# Shaping a minibinder against a MarR family regulator

The target is a DNA-binding MarR family transcriptional regulator from Actinomycetes: MTRTPAGDALTALVLPAFELNGELLAAAHDITAGTGLTPALWQVLGATLDEPRTVSEVARRVGLGLARQSVQRSADVLVERGWAAYVPNPQHRRAKLLTPTEQGRATLLELREAQHAWADAVGAAVGEDVLRRLRSATEEVVAASRAYRQAQSPANRSVSSPDSGSTGPRSPRASR

The starting design is an 80-residue minibinder: MIELLERILEQTARNFQRTAESDASKDIVTDDYEATIALLKLPEIWAVAASESKEEAEEAVELVAKYIKIVEEIYKKRMS

Modelled complex:
């Protein structure tokens, strides 16, 4: 069973997407170099800049597959080292809010300047129109994959073809 | 394909090395180590799927194993 040309094109995108992710992390390491923050600490601290948040809210916001426990550990390091503080939560007696200290805000401003320099240089090299098309295409791929996966969910799937588990060729394909 | 896979794995290992060389706590380094191992293993599935021969698929698997070892040694040294 061979893929269609569109299926081949999607398959060919997968490894480059991993490389892009790694390059973005490498850039984050360059941006944070010399500050004492790692990219993970930067992400957690930065998620509190616009408003204080609980660790649970930060974990949902950062969205990099970090478990709440990992975000909790990062928050504790940020507080221990003076970049952040826990403050009382008027909405919840036990769940403290994480917020940057003056030191944390100053560090975030420094990182923002470095990030802007990186983004402006790389963005100019690639071009705004290319980047806008890449963003749109990426969103379309994510949405299409989610829709396909949703339709294949056991809760939504028709039982017209029960799972037999057998391989039997469905289309002639050279190998598996 | 093997060249692209190795670029991915090398950058992934180098990114972990940056964390391991930082002032991060041992718990932060351990979190990043676990995430790094996952990032090394996941491309293997897709690289094998893209392989044109059994030999190329085996080369991909061996390359991933090599970089897992590299990252494990960085981690062990940092945690010692």
């Amino acid at each position: 069973m061979t893929r269609t040309p569109a299926g081949d094109a999607l398959t060919a995108l997968v490894l480059p997407a991993f490389e892009l992710n790694g390059e973005l992390l490498a850039a984050a390491h360059d941006i944070t170099a010399g500050t004492g923050l790692t990219p993970a600490l930067w992400q957690v601290l930065g998620a509190t800049l616009d408003e204080p948040r609980t660790v649970s809210e930060v974990a949902r916001r950062v969205g990099l597959g970090l478990a709440r426990q990992s975000v909790q550990r990062s928050a504790d390091v940020l507080v221990e080292r003076g970049w952040a503080a826990y403050v009382p939560n008027p909405q919840h007696r036990r769940a403290k809010l994480l917020t940057p200290t003056e030191q944390g805000r100053a560090t975030l401003l420094e990182l923002r300047e470095a990030q802007h320099a990186w983004a402006d240089a790389v963005g100019a090299a690639v071009g705004e129109d290319v980047l806008r098309r890449l963003r749109s295409a990426t969103e379309e791929v994510v949405a299409a994959s989610r829709a396909y996966r949703q339709a294949q969910s056991p809760a939504n799937r028709s039982v017209s073809s029960p799972d037999s588990g057998s391989t039997g060729p469905r289309s002639p394909r050279a190998s598996r | 394909m093997i060249e692209l896979l190795e670029r991915i794995l090398e950058q992934t290992a180098r990114n972990f090395q940056r964390t391991a060389e930082s002032d991060a706590s041992k718990d932060i380094v351990t979190d990043d180590y676990e995430a790094t191992i996952a990032l090394l293993k996941l491309p293997e599935i897709w690289a094998v799927a893209a392989s044109e021969s059994k030999e190329e698929a085996e080369e991909a698997v061996e390359l991933v194993a090599k970089y897992i070892k590299i990252v494990e040694e960085i981690y062990k040294k940092r945690m010692s």

The site is mostly helical. One stretch of the target presents hydrophobic V14, L15 and F18, then acidic E19, tiny G22, and finally H29 and D30. A second offers S70, R73, S74, V77 and R81. The binder lays helix 1 along the first stretch, while helix 2 runs from the second stretch back to the target's F18.

Nothing here has been made or tested, so all structures and binding effects are computed predictions. Each trial mutates the incumbent, the best design so far, and is compared with it.

## The connecting loop, helix 1 and the target's F18

The predicted verdict on S22->Y is reduced binding. The binder's S22 sits in the loop between helices 1 and 2, just grazing the target's T38. With tyrosine there, the model cannot place the binder with confidence. A large ring may not fit where the small serine does, and S22 stays.

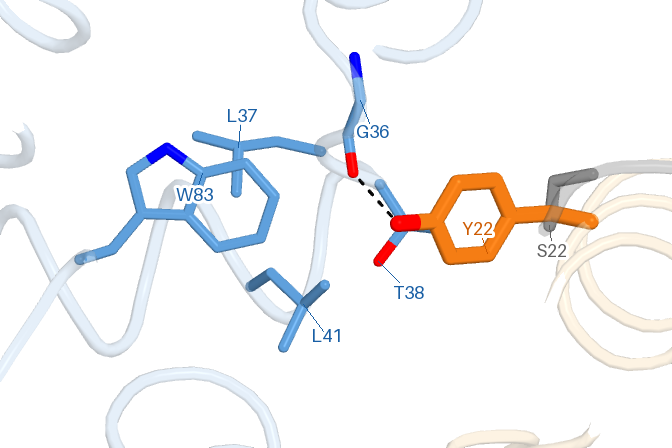
S22->Y near the target's T38, L41 and W83, with the old side chain in gray, the new one in orange and target residues in blue. The close-ups each come from a single predicted structure, whose polar contacts are dashed; a bond that most other predictions lack is treated as absent in the text.

When L4->I is applied, contact with the target should persist about unchanged. In helix 1, L4 rests against the target's L15, P16 and E19. Isoleucine keeps L15 and P16 but lets go of E19, which the binder's R7 now packs against. The two similarly sized hydrophobes seem to do much the same job, and the incumbent keeps leucine.

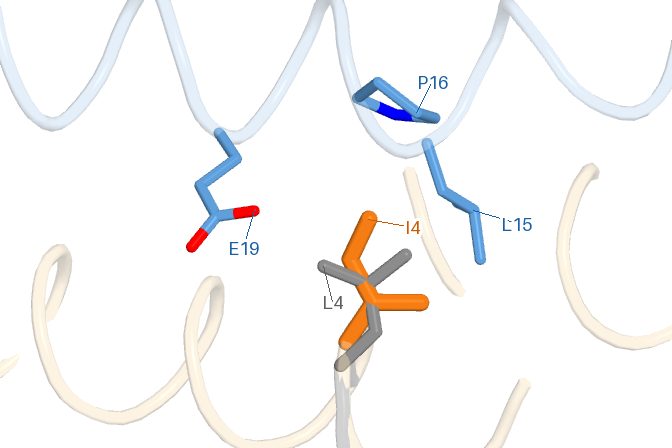
L4->I beside the target's L15, P16 and E19.

With L42->F, the modelled complex seems more loosely bound. L42, in helix 2, leans on the target's F18. Pairing two aromatic rings can be favorable, but this variant has no reliable docked position. Perhaps the rigid ring is harder to accommodate than leucine, which remains.

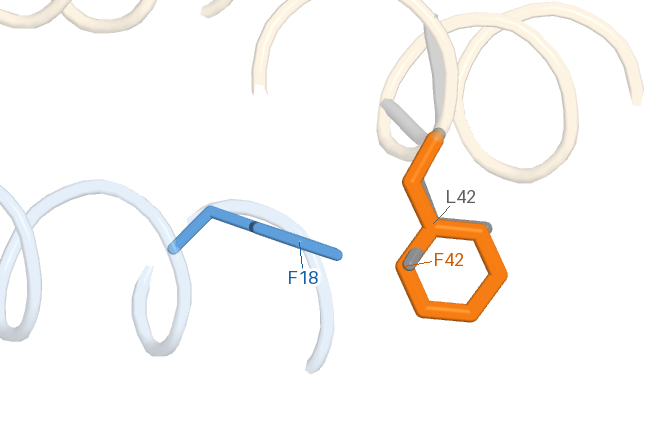
L42->F next to the target's F18.

What R7->I/Q11->E does, in the prediction, is reduce binding. On helix 1, R7 forms a salt bridge with the target's E19, and Q11 lies over the target's G22. The pair removes a positive charge and adds a negative one beside an acidic surface, plausibly leaving the binder without its well-defined placement. This trial cannot divide the blame, and both mutations are dropped.

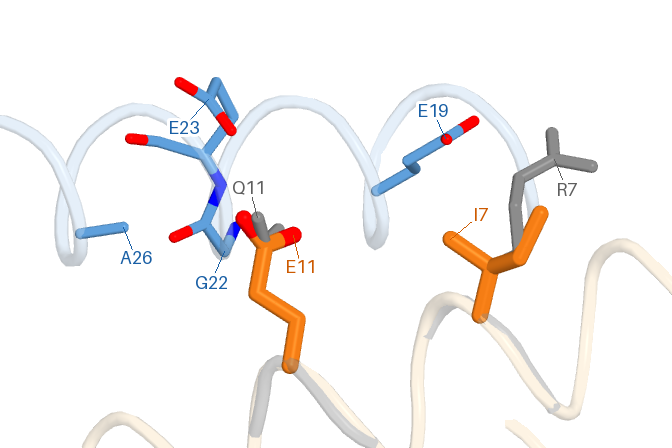
R7->I/Q11->E opposite the target's E19, G22, E23 and A26.

## Around the target's R73, V77 and E19

For D27->E, the computed verdict is improved binding. Early in helix 2, the binder's aspartate packs against the target's R73, and so does the glutamate that replaces it. The contacts therefore don't explain the gain, though glutamate keeps the complementary charge, reaches farther and generally suits a helix better. E27 joins the incumbent.

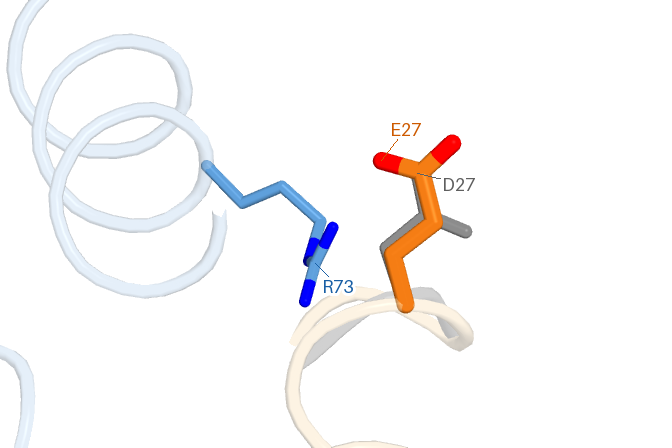
D27->E beside the target's R73.

When I28->L is applied, the hold on the target should weaken sharply. In the current incumbent, this helix 2 isoleucine nestles against the target's L41 and V77. With leucine, no convincing arrangement of the complex emerges. The two residues are equally large but branch at different carbons, which suggests that this spot cares about shape as well as hydrophobicity. I28 is kept.

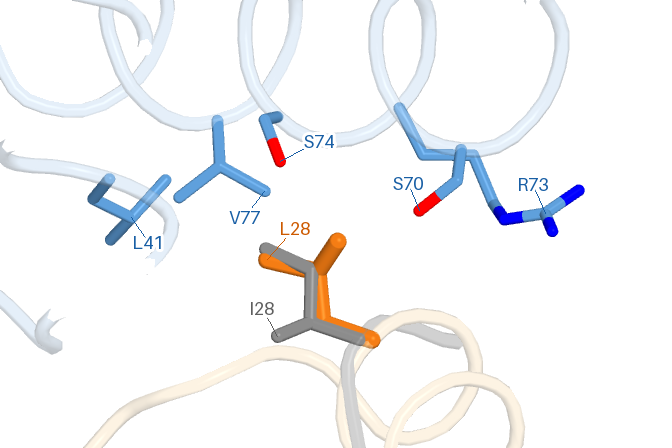
I28->L among the target's L41, S70, R73, S74 and V77.

With R7->L, the predicted complex seems far more loosely bound. Leucine cannot replace the binder's salt bridge to the target's E19, and the docking becomes uncertain. Because R7 changes alone this time, the trial points more directly to the value of that charge pair. The arginine stays.

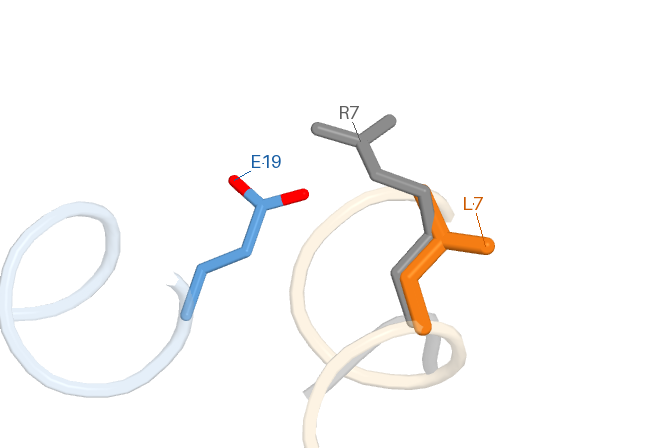
R7->L facing the target's E19.

## The target's F18 and H29

What L42->E is expected to do is boost binding. The binder's glutamate packs on the target's F18, just as leucine does, so the contacts offer no clear reason. One possibility is that the position is partly exposed, letting the side chain's carbons touch the ring while its charged tip stays in water. E42 is carried forward.

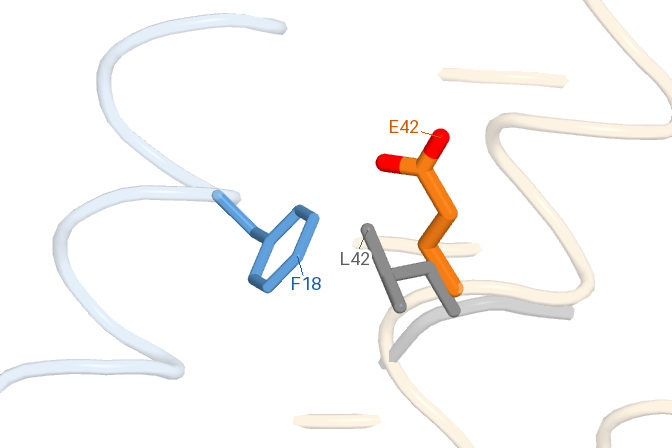
L42->E against the target's F18.

The modelled verdict on R18->S is reduced binding. Late in helix 1, the binder's R18 lies against the target's H29, hydrogen bonds to its backbone and forms a salt bridge with the target's D30. Serine keeps only the packing on H29. It is short and uncharged, and the missing polar links probably account for the decline. R18 remains.

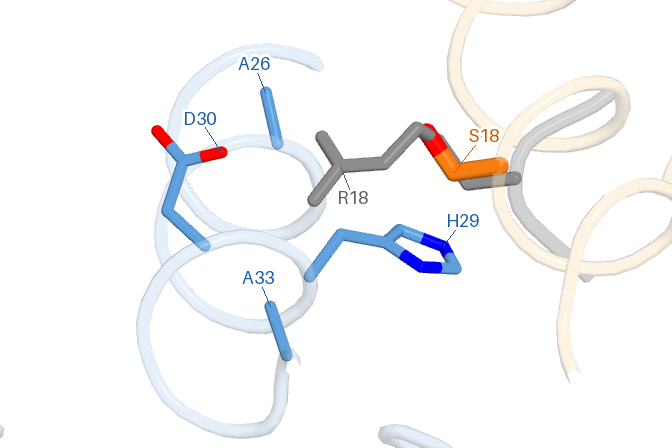
R18->S near the target's A26, H29, D30 and A33.

## The target's helix from S70 to R81

When I28->S is applied, predicted contact with the target weakens greatly. Where the binder's isoleucine packs on the target's L41 and V77, serine only brushes V77. Some added packing between the binder's R7 and the target's E19 does not compensate. Taken with the leucine trial, this suggests that position 28 needs both the bulk and the shape of isoleucine, which it retains.

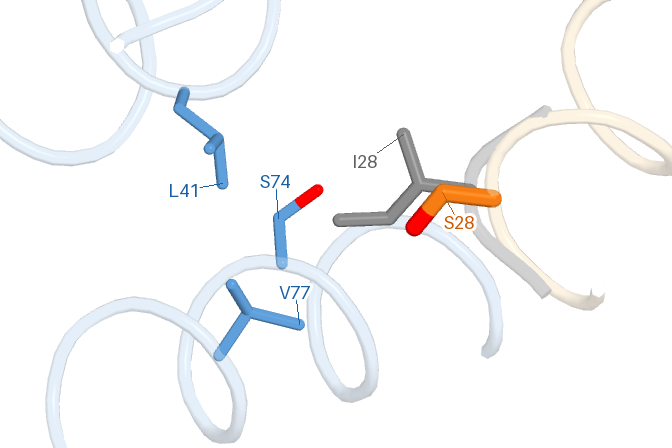
I28->S beside the target's L41, S74 and V77.

With S25->P, the computed complex seems much more tightly bound. The binder's loop serine hardly reaches the target's V77 and R81, whereas proline packs against both. Nearby, the binder's I28 trades the target's L41 for R73 and S74, and Q11 in helix 1 loses touch with the target's A26. Proline's ring probably offers a better nonpolar surface, and it may also stiffen the approach to helix 2. P25 enters the incumbent.

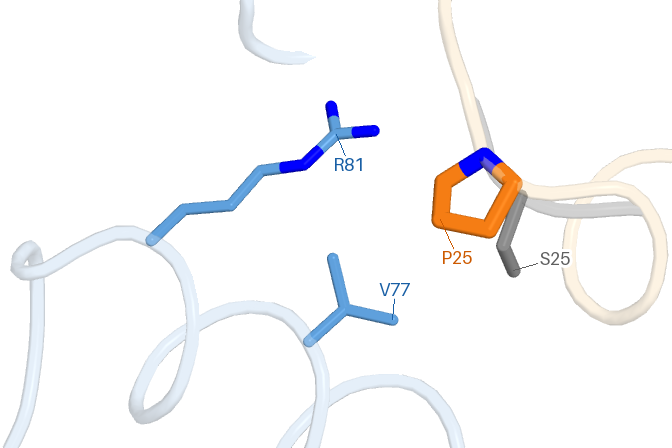
S25->P next to the target's V77 and R81.

What D31->N/E42->N does, according to the model, is reduce binding. In helix 2, D31 hydrogen bonds to the target's S70 and forms a salt bridge with the target's R73. Asparagine hydrogen bonds to both but gives up the charge pairing, while N42 still packs on the target's F18.

The rest of helix 2 also shifts its contacts. The binder's I28 swaps the target's R73 for L41, and the binder's I45 and V48 take over from P43 and W46 on the target's F18 and V14, respectively. The lost salt bridge is a reasonable suspect, but neither mutation is tried alone, and neither is kept.

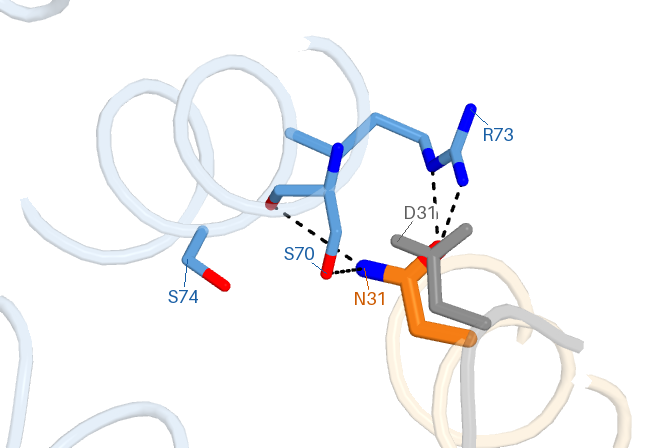
The D31->N mutation beside the target's S70, R73 and S74.

## Near the target's N-terminus, and binder helix 3

The predicted verdict on A50->L is greatly reduced binding. Toward the end of helix 2, A50 lightly touches the target's R3 and T11. With leucine, the model finds no dependable fit. A faint contact does not always mean room to grow, and the larger side chain may crowd the target or the binder's own helices. Alanine stays.

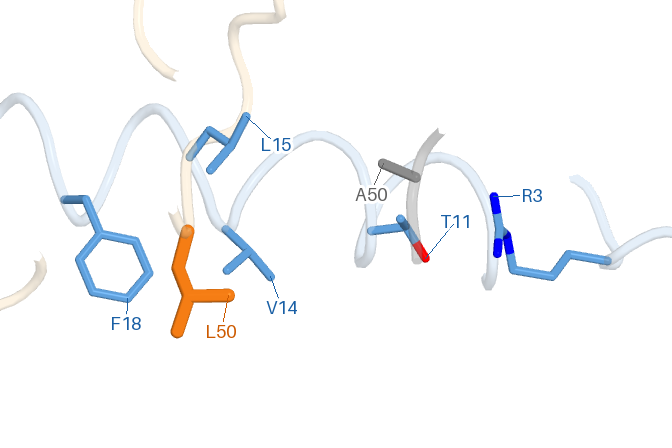
A50->L, laid onto the earlier design's pose, near the target's R3, T11, V14, L15 and F18.

When R7->D/A49->V is applied, the grip on the target should weaken severely. Aspartate replaces the binder's salt bridge to the target's E19 with a like charge, while valine enlarges a helix 2 residue that only skims the target's R3. The binder's placement is no longer trustworthy. Repulsion would fit the earlier R7 results, but valine's share is unknown, and both are discarded.

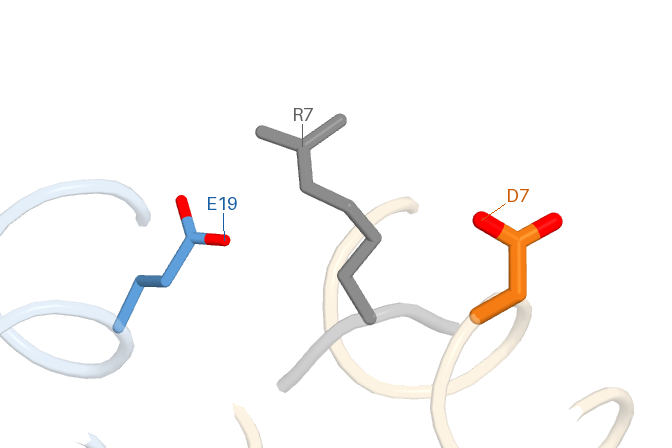
The R7->D mutation, laid onto the earlier design's pose, opposite the target's E19.

With K54->E, the modelled complex seems about as tightly bound as before. This position lies in the binder's helix 3 and makes no lasting contact with the target as either lysine or glutamate. That probably explains why reversing its charge matters so little. The incumbent keeps K54.

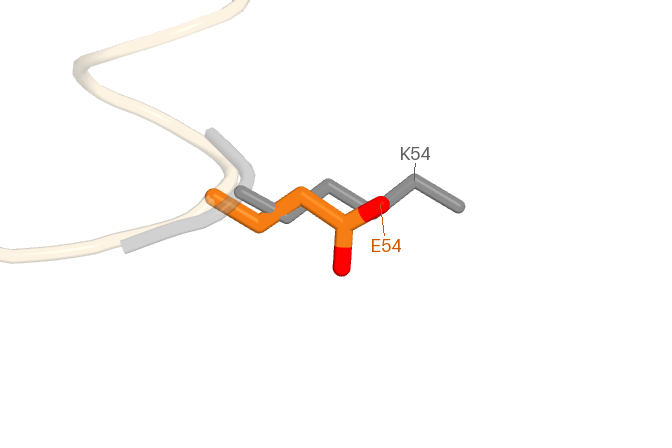
K54->E, with no target residue close enough to be drawn.

## The target's L15 and F18

What E34->N/P43->I does, by prediction, is boost binding. Both positions are in helix 2. Residue 34 has no stable target contact before or after, while isoleucine at 43 packs on the target's F18 as proline does. The differences appear elsewhere: the binder's L39 reaches the target's F18, A47 meets L15, and Q11 hydrogen bonds to E23. Meanwhile, the binder's L4 and I8 release the target's E19 and F18, respectively.

Removing a proline from within a helix could let it settle better against this hydrophobic patch, though a contribution from N34 cannot be excluded. Both mutations are carried forward.

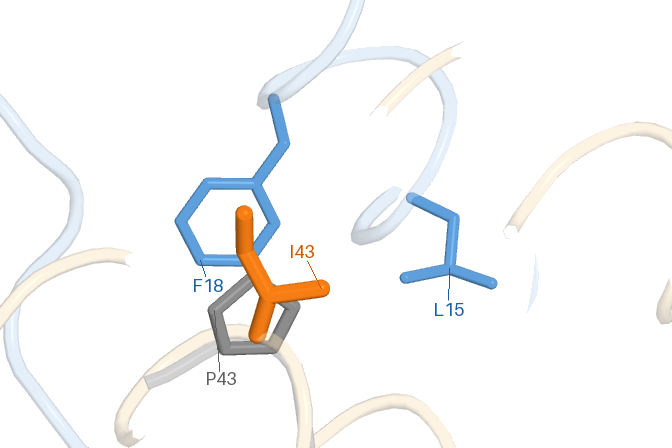
The P43->I mutation beside the target's L15 and F18.

For E42->R, the computed verdict is essentially unchanged binding. The binder's glutamate packs on the target's F18, and arginine only grazes it. With the opposite charge and lighter contact tolerated, neither a negative charge nor close packing seems essential here in the current design. E42 stays.

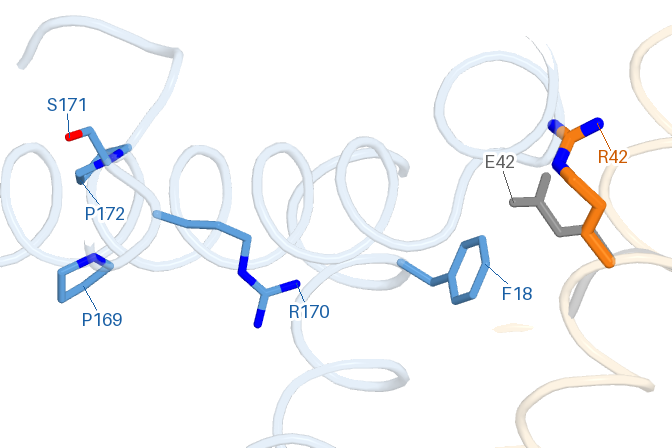
E42->R near the target's F18 and its P169, R170, S171 and P172.

When L4->I/T19->P is applied, contact with the target should weaken. In helix 1, L4 packs on the target's L15 and P16, but isoleucine now only brushes L15 and E19. Proline at 19 turns threonine's faint touch on the target's H29 into real packing, and the binder's I8 regains the target's F18.

L4->I alone was roughly neutral in an earlier incumbent, which casts suspicion on a proline disturbing helix 1. Yet position 4 also packs less well this time, so the cause remains open. Neither mutation is adopted.

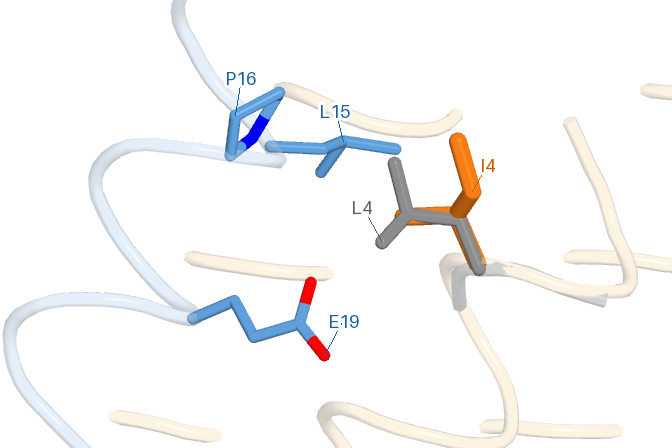
The L4->I mutation beside the target's L15, P16 and E19.

## The resulting design

The best design overall carries S25->P/D27->E/E34->N/L42->E/P43->I. It is predicted to bind far better than the starting design, and its interface is modelled with confidence.

Its sequence is: MIELLERILEQTARNFQRTAESDAPKEIVTDDYNATIALLKEIEIWAVAASESKEEAEEAVELVAKYIKIVEEIYKKRMS

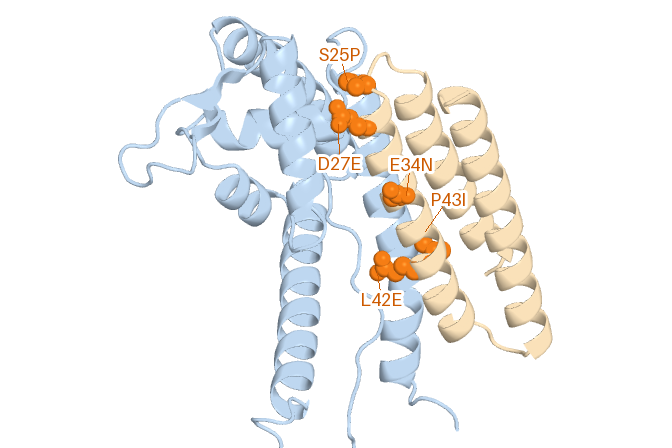
The whole final complex, with the target in pale blue, the binder in pale orange and the side chains that differ from the start as orange spheres.

## What this target wants from a binder

Along helix 1, the predictions favor arginines at binder positions 7 and 18, paired with the target's E19 and D30. Around them, the binder's L4 and I8 cover the target's L15, Q11 hydrogen bonds to the target's E23, and N15 grips the target's backbone at G22 and H29.

Opposite the target's R73, V77 and R81, the predictions favor proline at binder position 25, glutamate at 27 and isoleucine at 28. Aspartate at 31 supplies a salt bridge to R73, although its value is never isolated.

The target's V14, L15 and F18 are covered by the binder's nonpolar L39, I43, W46 and A47, with I43 favored in company with N34. Position 42 borders this patch and does well with a long, flexible, charged side chain, either glutamate or arginine.

The predictions argue against giving up either helix 1 arginine, replacing I28 with leucine or serine, putting an aromatic ring at 22 or 42, or enlarging A50 to leucine. They favor proline in the connecting loop, while hinting, only through paired mutations, that it is best kept out of the helices.